# Editing a nanobody against ribonuclease P protein component 2

The target is ribonuclease P protein component 2 from Thermoplasmata, a subunit of the enzyme that trims precursor tRNAs.

Target sequence: MVPHGAGKKNRHRYIGFIIANTEKKLSRREVNNGIKQAFFTLFKEDKPEHFGVKLVRFNGKEGVLHCFHKHKNDIIRLLQSINKINGEHVKLKTVGTSGTIRSLNKKFFNGRLKR

Starting nanobody: DVQLVESGGGLVQAGGSLRLSCAASGFTFSDYNMYWGRQAPGKGREWVSGILGDGSLTAYASSVKGRFTISRDNAKNTLYLQMNNLKPEDTALYYCVKSSSSGGRSSGGGREYDYWGQGTQVTVSS

Structure prediction before any mutation:
């Protein structure tokens, strides 16, 4: 029996990004907070979890953000809007997307992003 | 100094329209995401609508979607809110807000908070 208003399965997407225009290495917490702040500028009535937004890899300069496929383009625009994190002037550049962390890591980061 | 000066508020009948403006100075306007907030009498502050620094994405509270339009003119350092089909429930003090991109506290650095203007009053009569 299909429930009334049945939705489609959420597909996972992984967005690779690089933090540019800074010599300072940022912590995972600082970056995560910056992403959340940008998120709530536009999506204050919602939660990052409902968009699937989660920072899943970060090495101080490069990272991978999870989101659900239907939100991918909005989250890419959101990431690219970030020009400061914890007072540090930065530039977040997205490098590509993939359905798996492994494929993204291999293709765009040469395997550098470890768990 | 950061300054945000809202204008365009007033008294309007239900179903009417107003356009709010926010003149910004003291920072590079296009570098910052912006939003409108409001506070009705006896209530807490409520997010109304937001826009990215380059204007490429906008969002709205469910209570105003389809009636309000946020926009910005980065050449004039101005944020706008077009409010159509106004309702008595829209009565509030409306604030222009410069969004912080840091969101966090740091023991080794300065904290950056959202900066709120003084607000402009919108009163919707039935």
């Amino acid at each position: 029996m299909v429930p009334h208003g049945a939705g489609k399965k959420n597909r996972h997407r992984y967005i690779g990004f690089i933090i540019a225009n800074t010599e300072k290495k940022l912590s995972r917490r600082e970056v995560n907070n910056g992403i959340k702040q940008a998120f709530f500028t536009l999506f204050k009535e919602d939660k990052p979890e409902h968009f699937g937004v989660k920072l899943v890899r970060f090495n101080g300069k490069e990272g991978v953000l999870h989101c659900f496929h239907k939100h991918k383009n909005d989250i890419i625009r959101l990431l690219q809007s970030i020009n400061k994190i914890n007072g540090e002037h930065v530039k977040l550049k997205t490098v590509g997307t993939s359905g798996t962390i492994r494929s993204l890591n291999k293709k765009f980061f040469n395997g550098r992003l470890k768990r | 100094d950061v300054q945000l000066v809202e204008s365009g508020g007033g008294l309007v009948q239900a179903g009417g329209s107003l356009r709010l403006s926010c003149a910004a100075s003291g920072f590079t306007f296009s570098d910052y995401n912006m939003y409108w907030g409001r506070q009705a009498p006896g209530k807490g502050r409520e997010w109304v609508s937001g826009i990215l620094g380059d204007g490429s994405l906008t969002a709205y509270a469910s209570s105003v979607k389809g009636r309000f339009t946020i926009s910005r003119d980065n050449a004039k350092n101005t944020l706008y809110l077009q409010m159509n089909n106004l309702k008595p429930e829209d009565t509030a003090l409306y604030y222009c807000v410069k969004s912080s991109s840091s969101g966090g506290r740091s023991s080794g650095g300065g904290r950056e908070y959202d900066y709120w203007g003084q607000g402009t009053q919108v009163t919707v009569s039935s």

The target's site combines helical residues, including Thr41, Leu42, Arg77, Leu78 and Ser81, with loop residues such as Phe43, Lys44, Glu45, Asn83 and Lys84. Numbering is sequential along each chain and follows no antibody scheme.

Nothing here is measured: all structures and outcomes are computed predictions. Each variant edits the baseline, the best nanobody so far, and is compared with it.

## Met34Gln and Ser101Asp

Binder Met34 in CDR1 grazes target Thr41, while Ser101 in CDR3 rests on target Lys84 and hydrogen-bonds to its backbone. Introduced together, these edits give a predicted affinity that is compromised.

Gln34 stays peripheral. Asp101 trades the hydrogen bond for a salt bridge with the same lysine, and neighboring Ser99 and Ser100 lose contacts. The charge pair may not repay that disturbance, though Gln34 could also contribute.

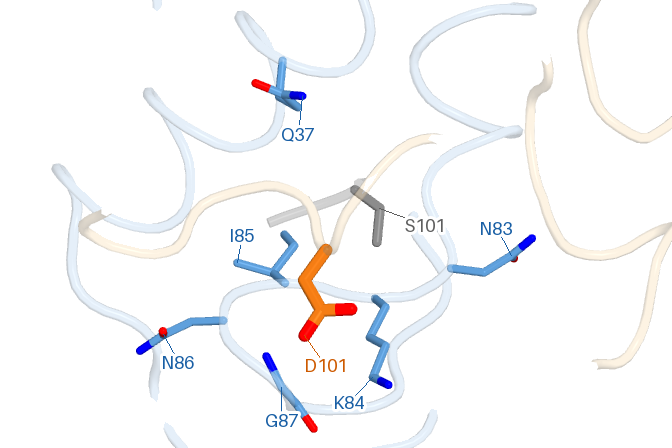
Ser101Asp near target Asn83, Lys84 and Asn86, with the old side chain gray, the new one orange and target residues blue. Only one of the repeated predictions is pictured each time, with dashes for its possible hydrogen bonds; the text counts only contacts that most of the models share.

## Tyr32Glu and Leu52Phe

Binder Tyr32 brushes target Lys84, and Leu52 in CDR2 nestles against target Leu42, Arg77, Leu78 and Ser81. For predicted binding, the pair is strongly detrimental.

No reliable docked arrangement emerges. Phenylalanine may overfill this snug spot, or losing the tyrosine ring may unsettle CDR1.

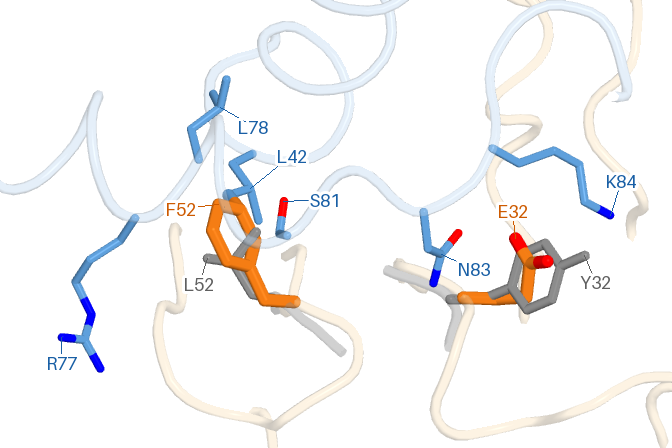
Leu52Phe and Tyr32Glu with target Leu42, Arg77, Leu78, Ser81 and Lys84.

## Asn33Val

Binder Asn33 lies against target Thr41 and hydrogen-bonds to target Ser81. This variant is predicted to be a stronger binder and becomes the baseline.

Val33 keeps only the threonine contact, and the nanobody shifts. Binder Tyr35 now meets target Lys44, while Leu57 and Ala59 reach target Phe43. Binder Asp31 and Trp47 lose hydrogen bonds, and Trp47 leaves target Leu42. A compact nonpolar side chain probably suits the threonine's methyl group and allows a better overall fit.

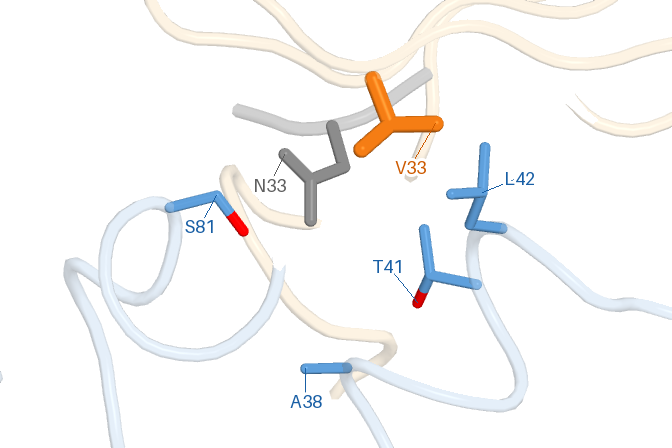
Asn33Val beside target Thr41, Leu42 and Ser81.

## Val33Tyr and Tyr35Phe

Binder Val33 contacts target Thr41, and Tyr35 leans on target Lys44. With both edits, modelled affinity is severely compromised.

The complex cannot be placed with confidence. A ring at position 33 plausibly needs too much room, although the missing hydroxyl at 35 may matter too.

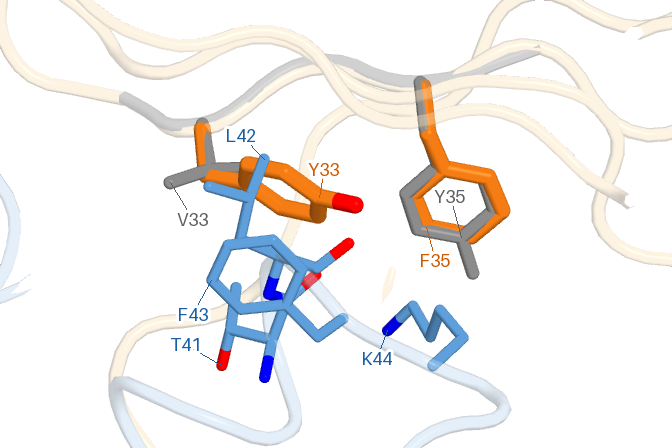
Val33Tyr and Tyr35Phe laid onto the earlier design's pose, near target Thr41, Leu42 and Lys44.

## Asp114Thr

Binder Asp114 in CDR3 has no stable contact with the target. For predicted binding, the edit is detrimental.

Thr114 makes none either, yet the pose moves: binder Tyr35 gains a hydrogen bond to the backbone of target Thr41, and Leu52 leaves target Arg77. Direct contacts do not explain the loss; the aspartate may support the loop or attract this basic target from a distance.

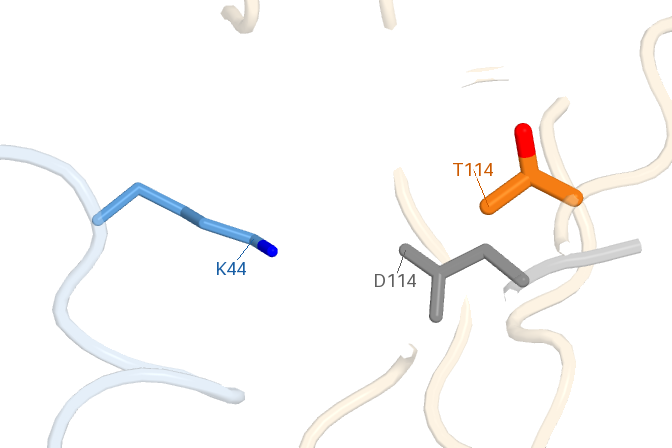
Asp114Thr with target Lys44.

## Leu57Met and Ser102Leu

Binder Leu57 in CDR2 covers target Leu42, Phe43 and Asp74, and in this baseline Ser102 hydrogen-bonds to target Asn83. The variant is expected to be a much weaker binder.

Its placement is uncertain. Leucine cannot supply the serine's side-chain hydrogen bond, and flexible methionine may fit less firmly than branched leucine. Either could be responsible.

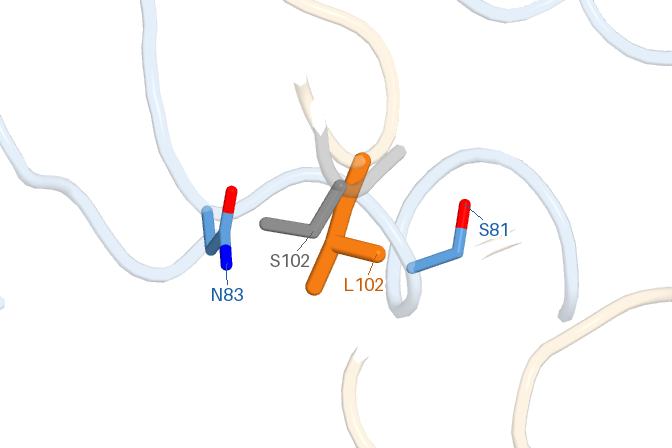
Ser102Leu near target Ser81 and Asn83.

## Ile51Gln and Ala59Ile

Binder Ile51 only skims target Leu42, whereas Ala59 sits against target Leu42 and Phe43. Together, the edits give a computed affinity that is sharply reduced.

No convincing binding mode remains. Isoleucine may be too large for alanine's space, and polar glutamine may weaken the internal packing beneath CDR2.

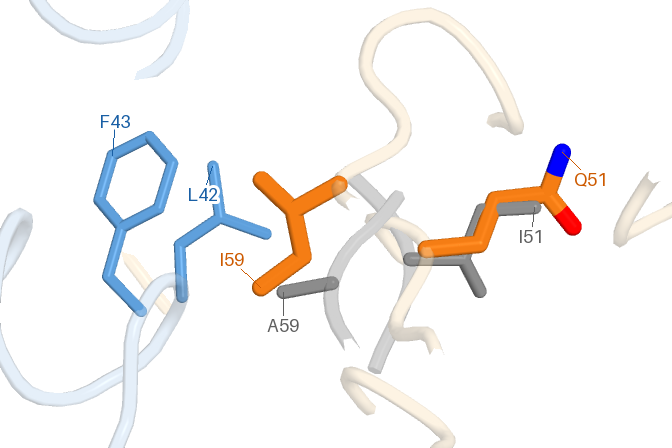
Ala59Ile and Ile51Gln beside target Leu42 and Phe43.

## Leu57Trp and Ala59Trp

Binder Leu57 and Ala59 share the hydrophobic patch of target Leu42 and Phe43. For modelled binding, two tryptophans here are highly detrimental.

The nanobody finds no dependable position. The likely difficulty is size, since even nonpolar rings can hold closely fitted surfaces apart.

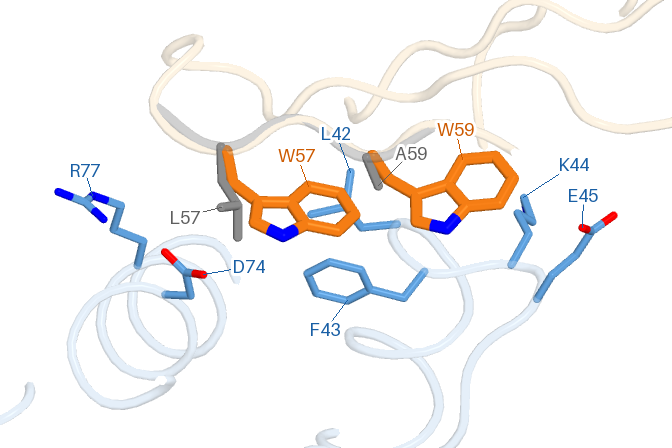
Leu57Trp and Ala59Trp laid onto the earlier design's pose, near target Leu42, Phe43, Asp74 and Arg77.

## Tyr35Leu and Ser99Val

Binder Tyr35 rests on target Lys44, and Ser99 now just brushes target Thr41. This variant is predicted to be about as effective a binder, so the baseline stays.

In a shifted pose, Leu35 only grazes those two target residues, while Val99 settles against the threonine. One contact's gain may offset the other's loss.

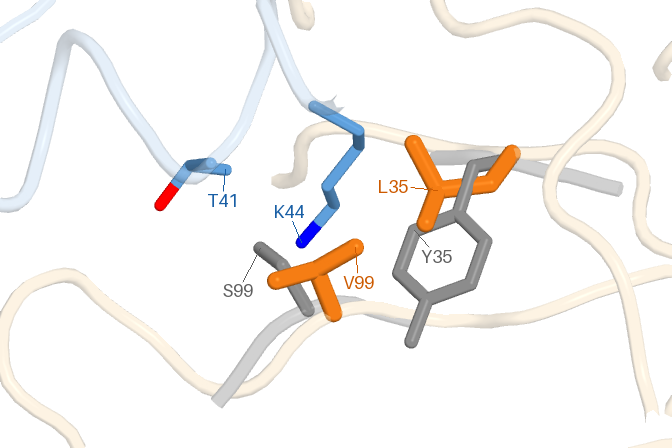
Tyr35Leu and Ser99Val with target Thr41 and Lys44.

## Ser56Gly and Gly104Arg

Binder Ser56 lies against target Arg77, while Gly104 in CDR3 makes no lasting contact. Introduced together, the edits give a predicted affinity that is improved, and both join the baseline.

Gly56 has little contact with that arginine, and Arg104 only grazes target Gln37, so contacts do not explain the gain. Glycine may ease the CDR2 turn, but neither edit can be credited alone.

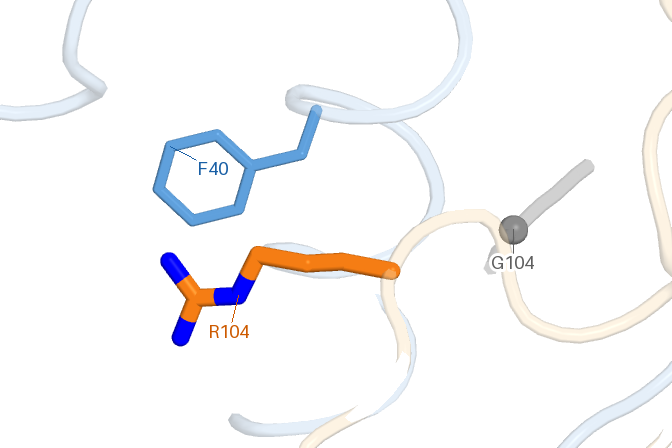
Gly104Arg with target Phe40, the old binder laid onto the new pose.

## Gly56Trp

Binder Gly56 lightly touches target Arg77. For predicted binding, tryptophan here is detrimental.

Trp56 does lie against the arginine, often a favorable pairing. The loss suggests that glycine's small size or backbone freedom is worth more than the added contact.

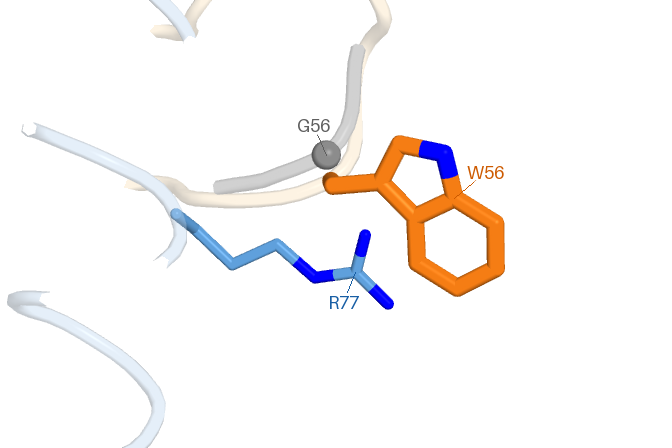
Gly56Trp beside target Arg77.

## Asp31Thr and Val33Ala

In this baseline, binder Asp31 again forms a backbone hydrogen bond with target Asn83, and Val33 contacts target Thr41. The variant is expected to bind about equally well and is not carried forward.

Thr31 loses its contact, while Ala33 keeps the threonine. As the pose shifts, binder Leu52 and Ser62 lose contacts, but Trp47 and Ser99 gain hydrogen bonds. These changes may balance, and alanine appears tolerable at 33.

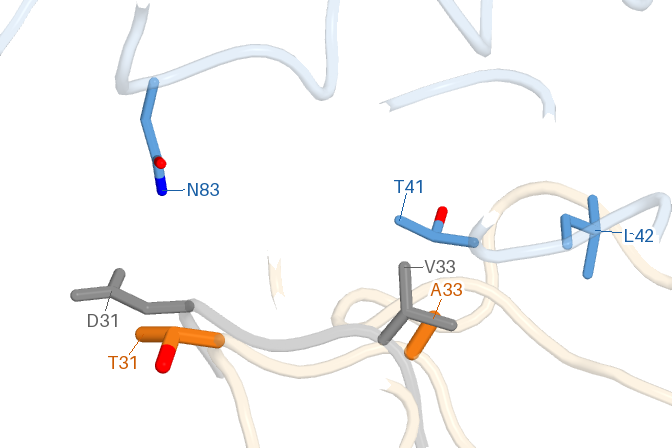
Val33Ala and Asp31Thr near target Thr41, Leu42 and Asn83.

## Leu52Val and Asp54Asn

Binder Leu52 touches target Leu42, Arg77, Leu78 and Ser81, while Asp54 has no persistent partner. With both edits, computed affinity is improved, and this becomes the baseline.

Val52 retains target Leu42 and Ser81, and binder Leu57 takes over target Arg77 and Leu78. Asn54 brushes target Gln80 and Ser81. The shorter valine may let Leu57 seat more fully, though removing the charge at 54 could also help.

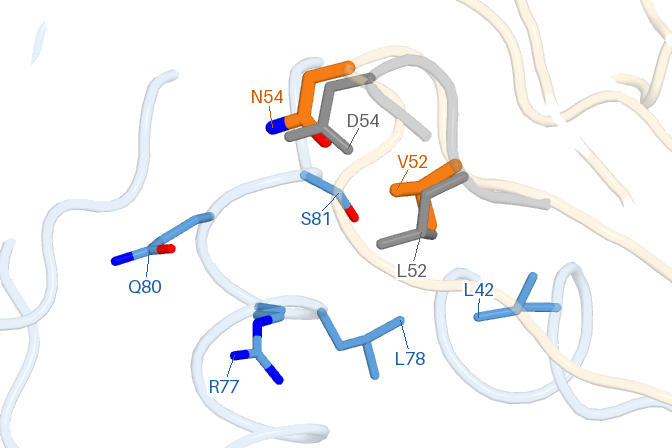
Leu52Val and Asp54Asn with target Leu42, Arg77, Leu78, Gln80 and Ser81.

## Val52Leu and Arg105Tyr

Binder Val52 contacts target Leu42 and Ser81, and Arg105 skims target Asn86. For predicted binding, the pair is detrimental.

Leu52 regains its former contacts, binder Leu57 loses target Leu78, and Tyr105 only grazes target Gln37. This fits the idea that the two binder leucines compete for space, although the edit at 105 prevents a clean test.

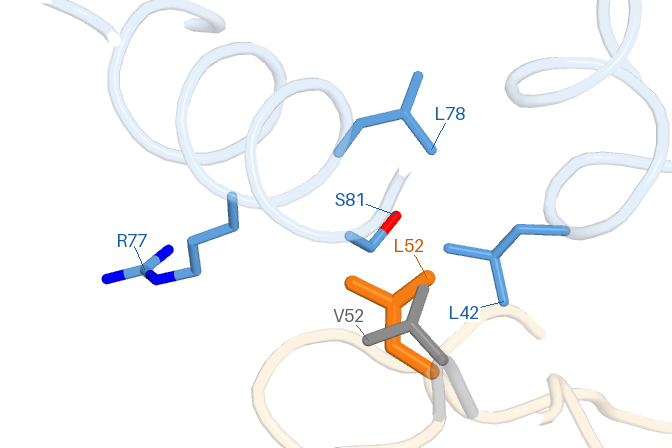
Val52Leu among target Leu42, Arg77, Leu78 and Ser81.

## Leu57Tyr and Ala59Arg

Binder Leu57 now spans target Leu42, Phe43, Asp74, Arg77 and Leu78, with Ala59 sharing the first two. This variant is predicted to be a far weaker binder, and the baseline stays.

No trustworthy pose is found. Both replacements are larger and more polar, which probably suits this close, largely nonpolar fit poorly.

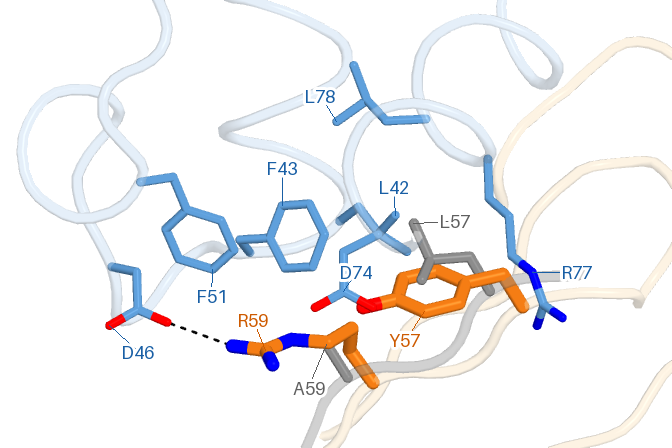
Leu57Tyr and Ala59Arg near target Leu42, Phe43, Asp74, Arg77 and Leu78.

## The resulting design

The best design carries Asn33Val, Leu52Val, Asp54Asn, Ser56Gly and Gly104Arg. It has a confidently modelled interface and is predicted to bind far better than the start.

Final nanobody: DVQLVESGGGLVQAGGSLRLSCAASGFTFSDYVMYWGRQAPGKGREWVSGIVGNGGLTAYASSVKGRFTISRDNAKNTLYLQMNNLKPEDTALYYCVKSSSSGRRSSGGGREYDYWGQGTQVTVSS

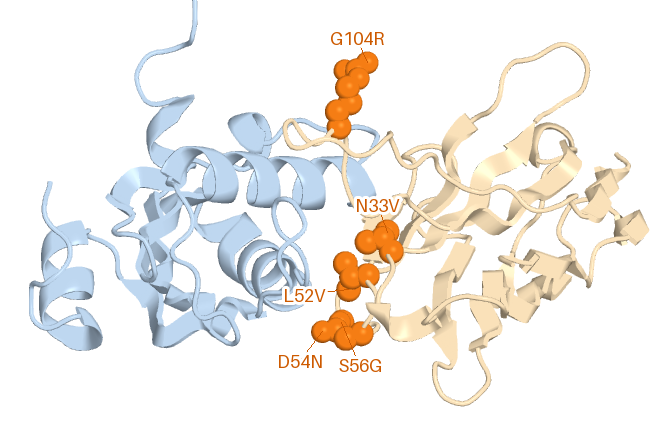
The whole final complex, with the target pale blue, the binder pale orange and side chains that differ from the start as orange spheres.

## What this target wants

The predictions favor compact nonpolar side chains around target Thr41, Leu42, Phe43 and Leu78. In the binder, that means valine at 33 (alanine seems tolerated), valine at 52, leucine at 57 and alanine at 59. Around this core, binder Tyr35 and Trp47 lie against target Lys44, while the backbones of Asp31 and Ser62 hydrogen-bond to target Asn83 and Glu45, respectively. Binder Asn54, Gly56 and Arg104 are worth keeping, though each arrives in a paired edit, as is Asp114 despite its lack of steady contact.

The predictions disfavor bulk in the core: every variant with an aromatic ring at binder position 33, 52 or 57, or a larger residue at 59, fares far worse, although each carries two edits. Tryptophan at 56 is also best avoided. An added contact or salt bridge does not guarantee better predicted binding here, so judge each edit by how the whole interface settles around it.